Engineer: A phenylalanine on a helix of the target has several nanobody side chains gathered around it. The target is the guanine nucleotide exchange factor MSS4, from Cnidaria.

Target sequence: MHDIIENGKNKKWVVCKLCGSKVLRPCSASHEERELFLPFMQKKKDFAGAEEHQGEILKKHWMVSDMFTFENVGFSMTVDSIKYLACADCECGPIGWHDINDKTKFYVAVERVGHQDFSQ

Starting nanobody: QLQLVESGGGLVQAGGSLRLSCTASGSTSPMGWFRQGPGKEREFVAYIDGSVGTTYYADSVKGRFTISRDNAKNTLYLQMNSLKSEDTAVYYCAAIYRKDDLEYLVWGKGTRVTVSS

Backbone model:
């Protein structure tokens, strides 16, 4: 775990576990612990639909304050003020969580994404 | 998927002008211009709200750059006047695209602008 955090930020590229698409650059997000409910991972965009009550509480997140920090992100429809985040390339998610009433907080669940060096 | 294709970049002397274009392959949404200079992080340049057409600019470009949009052509423009060497960057178009019930942040590949003194 400490091999992915440096100075409270993501040390590595945050990538989609399924397709490898880059989601966040190194050092672009803050590690935060917050209990957030996320539906179980799905490949379809209906992860906020009739099955939203099936999921888990996740505690470890990458937080960004501006959506243009993302290299790649999709947002679900709003349910009870929440938008879920997904990979825009493969539409797999939810990988994250956003309350539309708090425009400066976008969370990506550490356990739902990959962490990879692209050294050059 | 929505594709954004920027064009109009090039080499220009300080004080000159360029017009950048960004053509979207699908329905429009809020769109904007961002840039990344050498060794710098990507920064906001200008944004146009798709619903009412309100424009927003970074302080560093106000009065020199003008963002506009041709909805019939799905094209976003950036008119850049009185260019300075610090405007040298790769310029990126960005948009929010809605497909089904999801919204997507989409980036173009960028167009290079070099301002020589």
């Amino acid at each position: 775990m400490h091999d992915i955090i440096e100075n409270g930020k993501n040390k590595k590229w945050v990538v989609c576990k399924l397709c490898g698409s880059k989601v966040l650059r190194p050092c672009s997000a803050s590690h935060e612990e917050r209990e957030l409910f996320l539906p179980f991972m799905q490949k379809k965009k209906d992860f906020a639909g009739a099955e939203e009550h099936q999921g888990e509480i996740l505690k470890k997140h990458w937080m960004v304050s501006d959506m243009f920090t993302f290299e790649n992100v999709g947002f679900s429809m709003t349910v009870d003020s929440i938008k879920y985040l997904a990979c825009a390339d493969c539409e797999c998610g939810p990988i994250g969580w956003h309350d539309i009433n708090d425009k400066t907080k976008f969370y990506v669940a550490v356990e739902r994404v990959g962490h990879q060096d692209f050294s050059q | 998927q929505l594709q954004l294709v920027e064009s109009g970049g090039g080499l220009v002397q300080a004080g000159g002008s360029l017009r950048l274009s960004c053509t979207a392959s699908g329905s429009t949404s809020p769109m904007g211009w961002f840039r990344q200079g050498p060794g710098k992080e990507r920064e906001f340049v200008a944004y146009i709200d798709g619903s009412v057409g309100t424009t927003y600019y970074a302080d560093s470009v106000k009065g020199r750059f003008t963002i506009s949009r041709d909805n019939a052509k799905n094209t976003l423009y950036l008119q850049m006047n009185s260019l300075k060497s610090e405007d040298t960057a790769v310029y990126y178009c960005a948009a929010i695209y809605r497909k089904d019930d999801l919204e997507y942040l989409v980036w173009g590949k960028g167009t290079r602008v070099t301002v020589s003194s």

Analyst: That is target Phe68, contacted by binder Phe34, Ala94, Leu105 and Trp107, numbering sequentially rather than by an antibody scheme. Nearby, binder residues 101, 103 and 105 form backbone hydrogen bonds with target Met77, Phe75 and Val73. All structures and effects here come from a computed assessment of the interface, not from measurement.

Engineer: Binder Ile96 rests against target Met67. Does Ile96→Trp leave binding unchanged?

Analyst: No, predicted binding goes down sharply, and the nanobody has no reliable placement. The indole ring may be too bulky here.

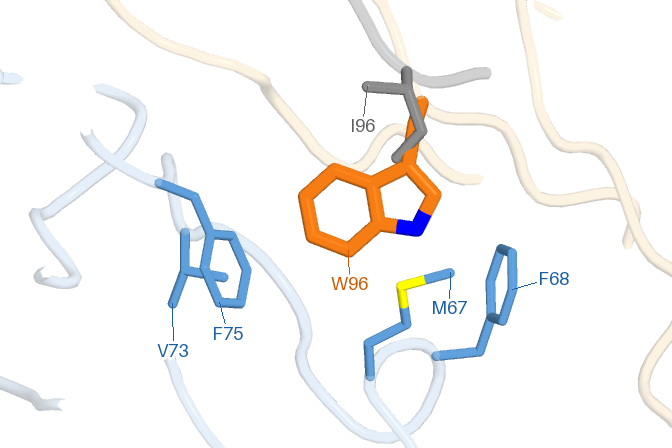
Ile96→Trp, with the old side chain gray, the new one orange, and target Met67, Phe68, Val73 and Phe75 blue. Here and below, any dashes link polar atoms that lie close in one sampled model; some don't hold up in repeat predictions, and the text doesn't count them.

Engineer: Binder Leu102 touches target Ser76. Does the Leu102→Ile variant bind more tightly than the parent sequence, our best so far?

Analyst: No, about as tightly in the prediction, so the parent sequence stays. Isoleucine meets target Lys45, Phe47, Gly74 and Phe75 instead of Ser76, apparently an even trade.

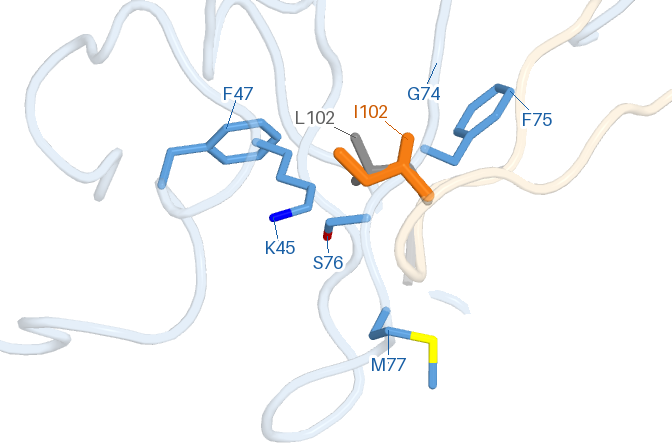
Leu102→Ile beside target Lys45, Phe47, Gly74, Phe75 and Ser76.

Engineer: Binder Glu103 lies against target Phe75, bonds to its backbone and forms a salt bridge with target Lys83. Judge the Glu103→Val variant: does binding drop?

Analyst: Yes, predicted binding drops steeply, with no dependable pose. Valine cannot pair with lysine, and its short, branched shape may also fit poorly.

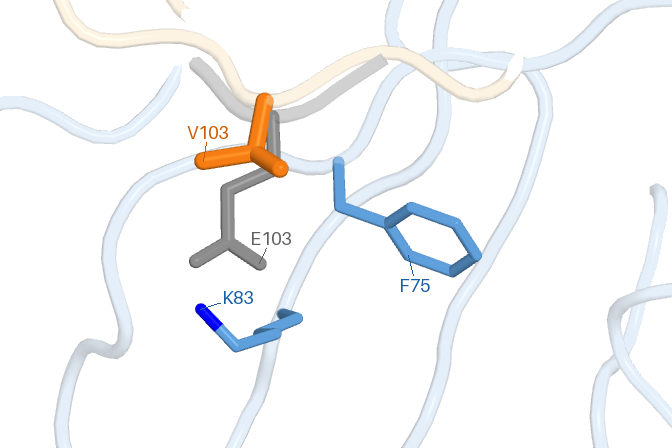
Glu103→Val with target Phe75 and Lys83.

Engineer: Binder Asp101 has both packing and a backbone hydrogen bond with target Met77. Assess whether Asp101→Met damages binding.

Analyst: It doesn't; modelled binding is stable. Methionine keeps both interactions, which suggests that the negative charge is dispensable.

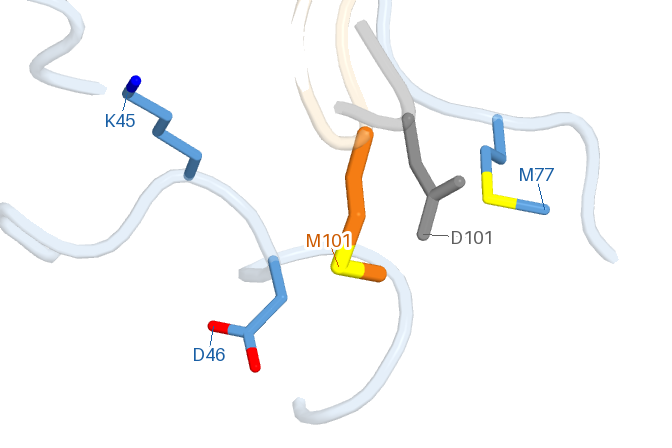
Asp101→Met near target Lys45, Asp46 and Met77.

Engineer: Binder Ala94 sits against target Phe68. What's the verdict on Ala94→Val?

Analyst: Neutral, with predicted binding about the same. Valine touches the same ring, so there seems to be room for a little more hydrocarbon but no reward for it.

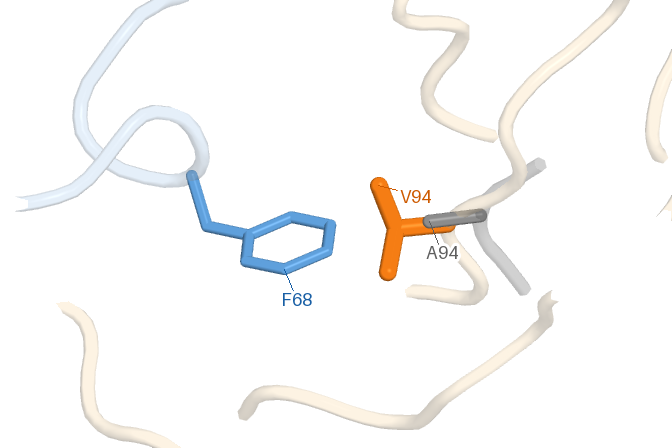
Ala94→Val beside target Phe68.

Engineer: Back to binder Ile96 and its contact with target Met67. What's Ile96→Met likely to do to binding?

Analyst: Likely nothing, according to the prediction. Methionine keeps Met67 and also reaches target Phe75. The cost of ordering a flexible chain may offset that extra contact.

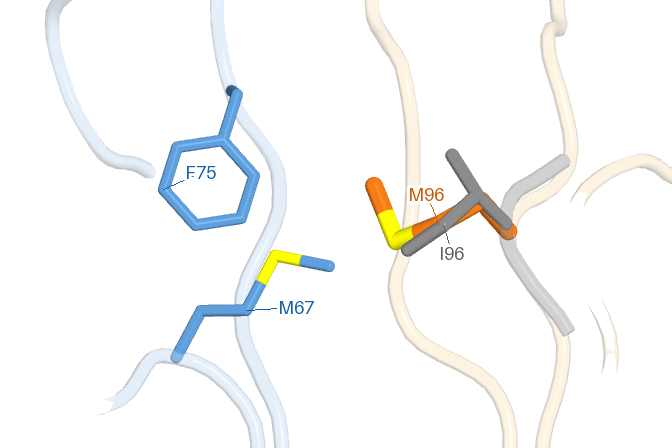
Ile96→Met with target Met67 and Phe75.

Engineer: Binder Leu105 nestles among target Phe68, Phe70 and Val73, bonding to the backbone of Val73. Does Leu105→Ile leave binding unchanged?

Analyst: No, computed binding falls a long way, and no convincing complex emerges. Isoleucine matches leucine in size and is also hydrophobic, but it branches next to the backbone. This patch probably selects for shape.

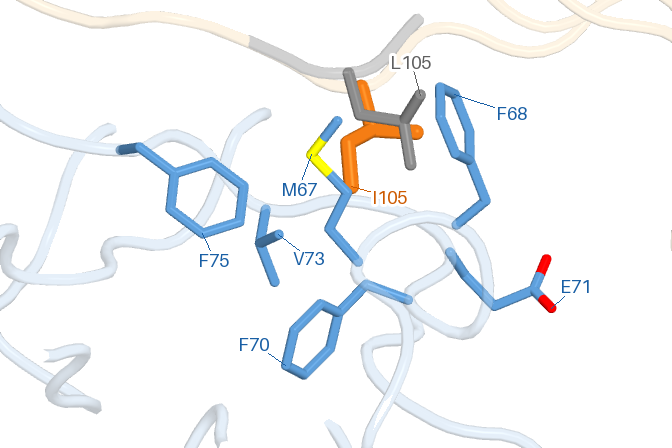
Leu105→Ile among target Phe68, Phe70, Val73 and Phe75.

Engineer: Leu105→Glu replaces the same leucine against target Phe68, Phe70 and Val73. Does this variant bind more tightly than the parent sequence?

Analyst: No, it is predicted to bind far less tightly, and its placement is uncertain. Burying a carboxylate among nonpolar side chains would strip away its water with little compensation.

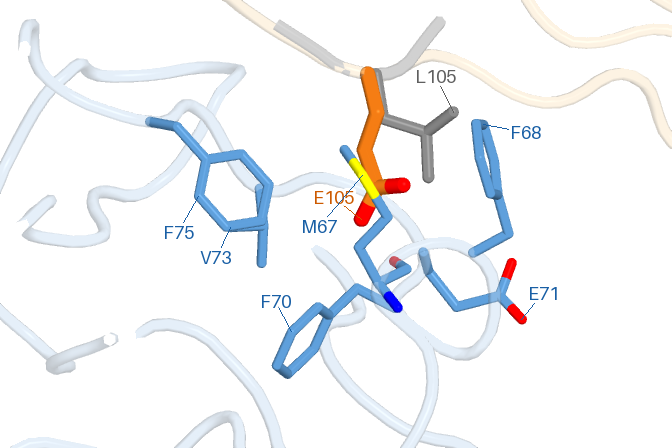
Leu105→Glu among target Phe68, Phe70, Glu71 and Val73.

Engineer: Binder Gly53 makes no consistent contact with the target. Judge Gly53→Thr: does binding drop?

Analyst: No, it holds steady in the model. Threonine finds no lasting partner either, which probably explains the result. Elsewhere, binder Arg98 picks up a contact with target Met77, without evident benefit.

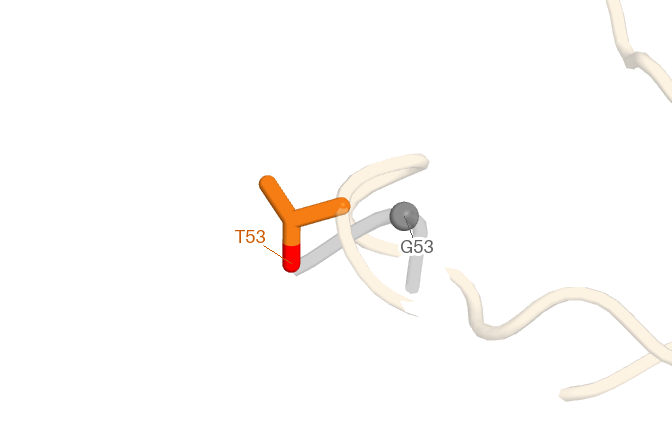
Gly53→Thr, with the old binder laid onto the new pose and no target residue near enough to draw.

Engineer: Take binder Glu103 again, with its target partners Phe75 and Lys83. Assess whether Glu103→Ile damages binding.

Analyst: It does; predicted binding suffers, and the pose is too uncertain to read contacts from. Isoleucine and valine both remove the charge and add a branch beside the backbone, so either feature could be responsible.

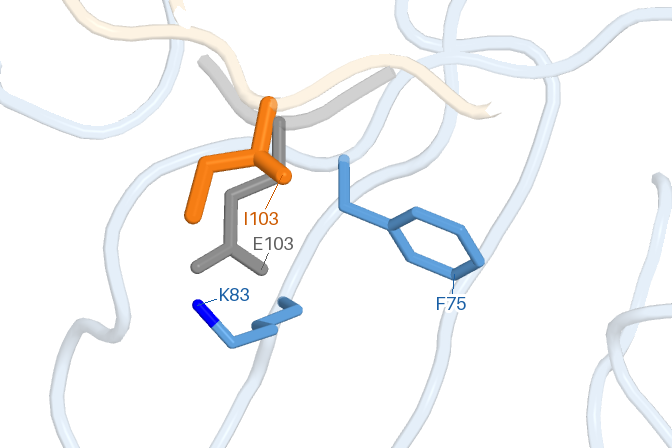
Glu103→Ile with target Phe75 and Lys83.

Engineer: The parent sequence is still the starting one, with binder Leu102 on target Ser76. What's the verdict on Leu102→Met?

Analyst: Favourable: predicted binding improves, and this becomes the parent sequence. Methionine keeps Ser76 and adds target Lys44, Phe47, Gly74 and Phe75. Its long, unbranched chain and polarizable sulfur plausibly settle against the aromatic rings better than isoleucine can.

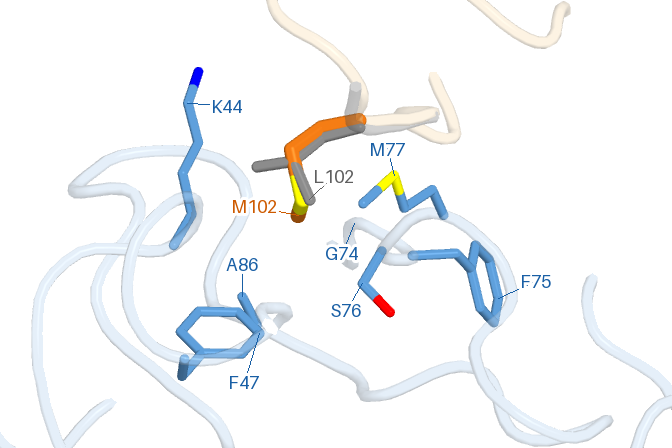
Leu102→Met beside target Lys44, Phe47, Gly74, Phe75 and Ser76.

Engineer: In that background, binder Ile96 still touches target Met67. What's Ile96→Leu likely to do?

Analyst: Likely enhance binding, by the prediction, so Leu96 joins Met102 in the parent sequence. Leucine touches the same Met67, while binder Met102 loses target Gly74. These contacts don't explain the gain, though moving the branch outward may ease the fit.

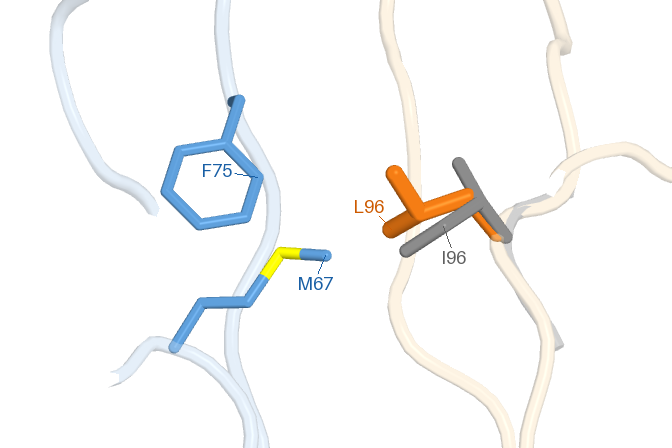
Ile96→Leu with target Met67 and Phe75.

Engineer: Binder Tyr104 now lies against target Gly74, Ala88 and Glu91. Does Tyr104→His leave binding unchanged?

Analyst: No, modelled binding goes down. Histidine touches and hydrogen-bonds to Glu91 and Ala88, the latter through its backbone, but leaves Gly74. Binder Leu96 and Met102 gain packing, while binder Lys99 loses its salt bridge to target Glu91, Arg42 its hydrogen bond to target Phe68, and Asp100 its packing against target Lys45. Those losses may outweigh the new bonds.

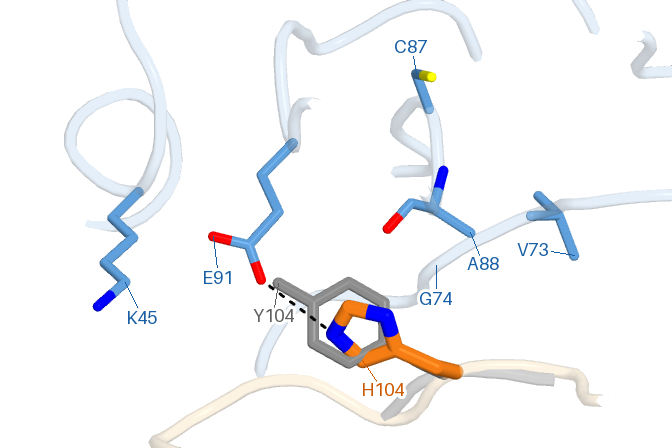
Tyr104→His near target Gly74, Ala88 and Glu91.

Engineer: Tyr104→Arg replaces that same ring over target Gly74, Ala88 and Glu91. Does this variant bind more tightly than the parent sequence?

Analyst: No, it is expected to bind about as tightly, so tyrosine stays. Arginine touches Ala88 and takes over the Glu91 salt bridge from binder Lys99. Binder Met102 exchanges target Phe47 and Ser76 for Gly74 and Glu91. The interactions seem merely redistributed.

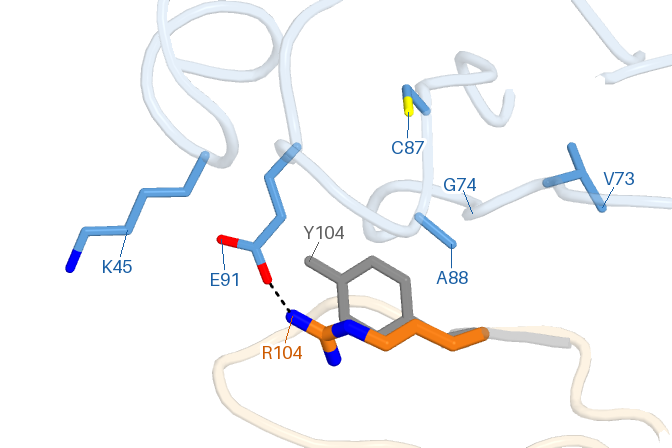
Tyr104→Arg near target Gly74, Ala88 and Glu91.

Engineer: Binder Asp100 leans on target Lys45 and forms a salt bridge with it. Judge Asp100→Tyr: does binding drop?

Analyst: No, predicted binding holds steady, although tyrosine has no persistent target contact. The salt bridge probably contributes little, as is common when water competes for both charges.

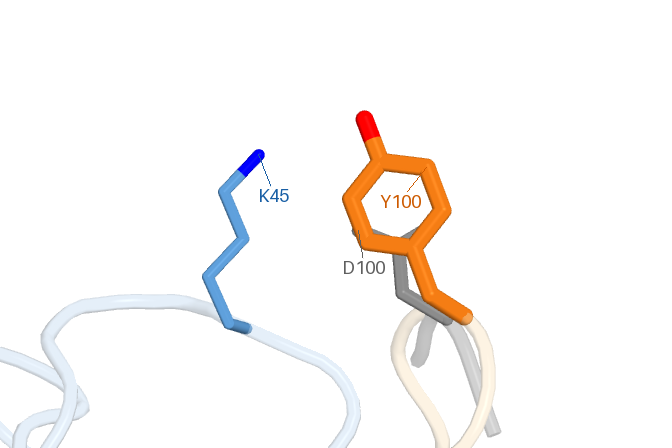
Asp100→Tyr beside target Lys45.

Engineer: Binder Leu96 contacts target Met67. Assess whether Leu96→Trp damages binding.

Analyst: It does; computed binding suffers badly. Tryptophan reaches target Met67, Phe68, Val73 and Phe75, and binder Met102 regains target Gly74. But Met102 loses target Phe47, binder Tyr104 loses target Glu91, and binder Arg42 loses its bond to the Phe68 backbone. The large ring seems to make its contacts by disturbing the surrounding fit.

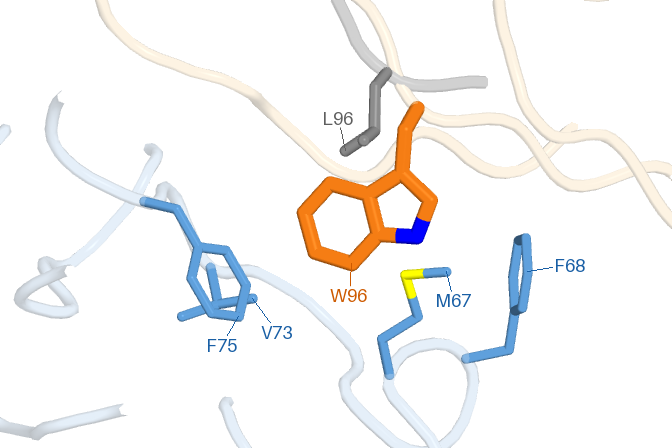
Leu96→Trp among target Met67, Phe68, Val73 and Phe75.

Engineer: Binder Leu105 still sits among target Phe68, Phe70 and Val73. What's the verdict on Leu105→Asp?

Analyst: Unfavourable, with much weaker predicted binding and no trustworthy pose. Aspartate branches where leucine does, but its charge probably makes it as unsuitable for this nonpolar patch as glutamate.

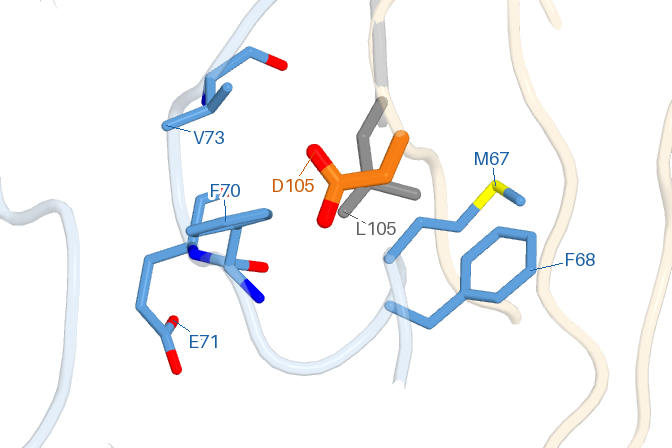
Leu105→Asp among target Phe68, Phe70, Glu71 and Val73.

Engineer: Binder Asp101 still touches target Met77 and bonds to its backbone. What's Asp101→Ile likely to do?

Analyst: Likely diminish binding, the prediction says. The backbone bond survives, but packing shifts from Met77 to target Lys45. Binder Arg42 loses its bond to target Phe68, though binder Leu96 gains target Phe75 and Met102 gains target Gly74. Since methionine is tolerated here, branching beside the backbone is a likelier cause than lost charge.

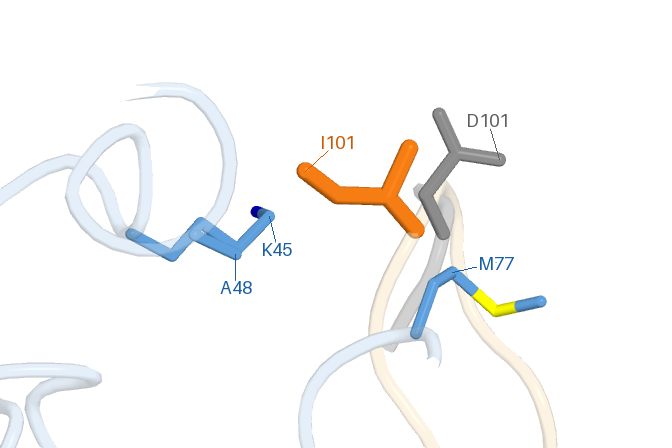
Asp101→Ile near target Lys45, Ala48 and Met77.

Engineer: Which design comes out best overall?

Analyst: The one carrying Ile96→Leu/Leu102→Met. It is predicted to bind far better than the start, with moderate confidence in the modelled interface.

Final nanobody: QLQLVESGGGLVQAGGSLRLSCTASGSTSPMGWFRQGPGKEREFVAYIDGSVGTTYYADSVKGRFTISRDNAKNTLYLQMNSLKSEDTAVYYCAALYRKDDMEYLVWGKGTRVTVSS

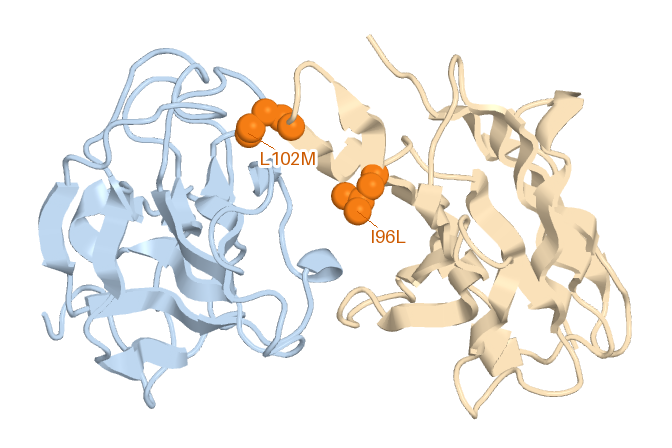
The whole final complex, with the target pale blue, the binder pale orange and the Ile96→Leu/Leu102→Met side chains as orange spheres.

Engineer: So what does this target want from a binder?

Analyst: The predictions favour a loop that pairs its backbone with target Val73, Phe75 and Met77, while nonpolar side chains surround target Phe68. Binder Phe34, Tyr47, Ala94, Leu105 and Trp107 provide that cover, and binder Arg42 pairs with target Glu71 nearby. Of these, only 94 and 105 are varied: 94 accepts alanine or valine, whereas 105 strongly prefers leucine to isoleucine or either acid.

The predicted gains come from modest changes in hydrophobic shape: leucine at binder 96 against target Met67, and methionine at 102 across target Phe47, Phe75 and Ser76. Glutamate is favoured at binder 103, although only its backbone bond persists in the final model, so the salt bridge to target Lys83 may not be the reason. Binder 104 does better with tyrosine or arginine than with histidine, 101 accepts aspartate or methionine, and 100 can give up its charge.

The things to avoid are tryptophan at binder 96, negative charge at 105, and side chains branched next to the backbone at 101, 103 and 105. Added contacts alone are a poor guide here, and the predictions appear to favour side chains that fit without unsettling their neighbours.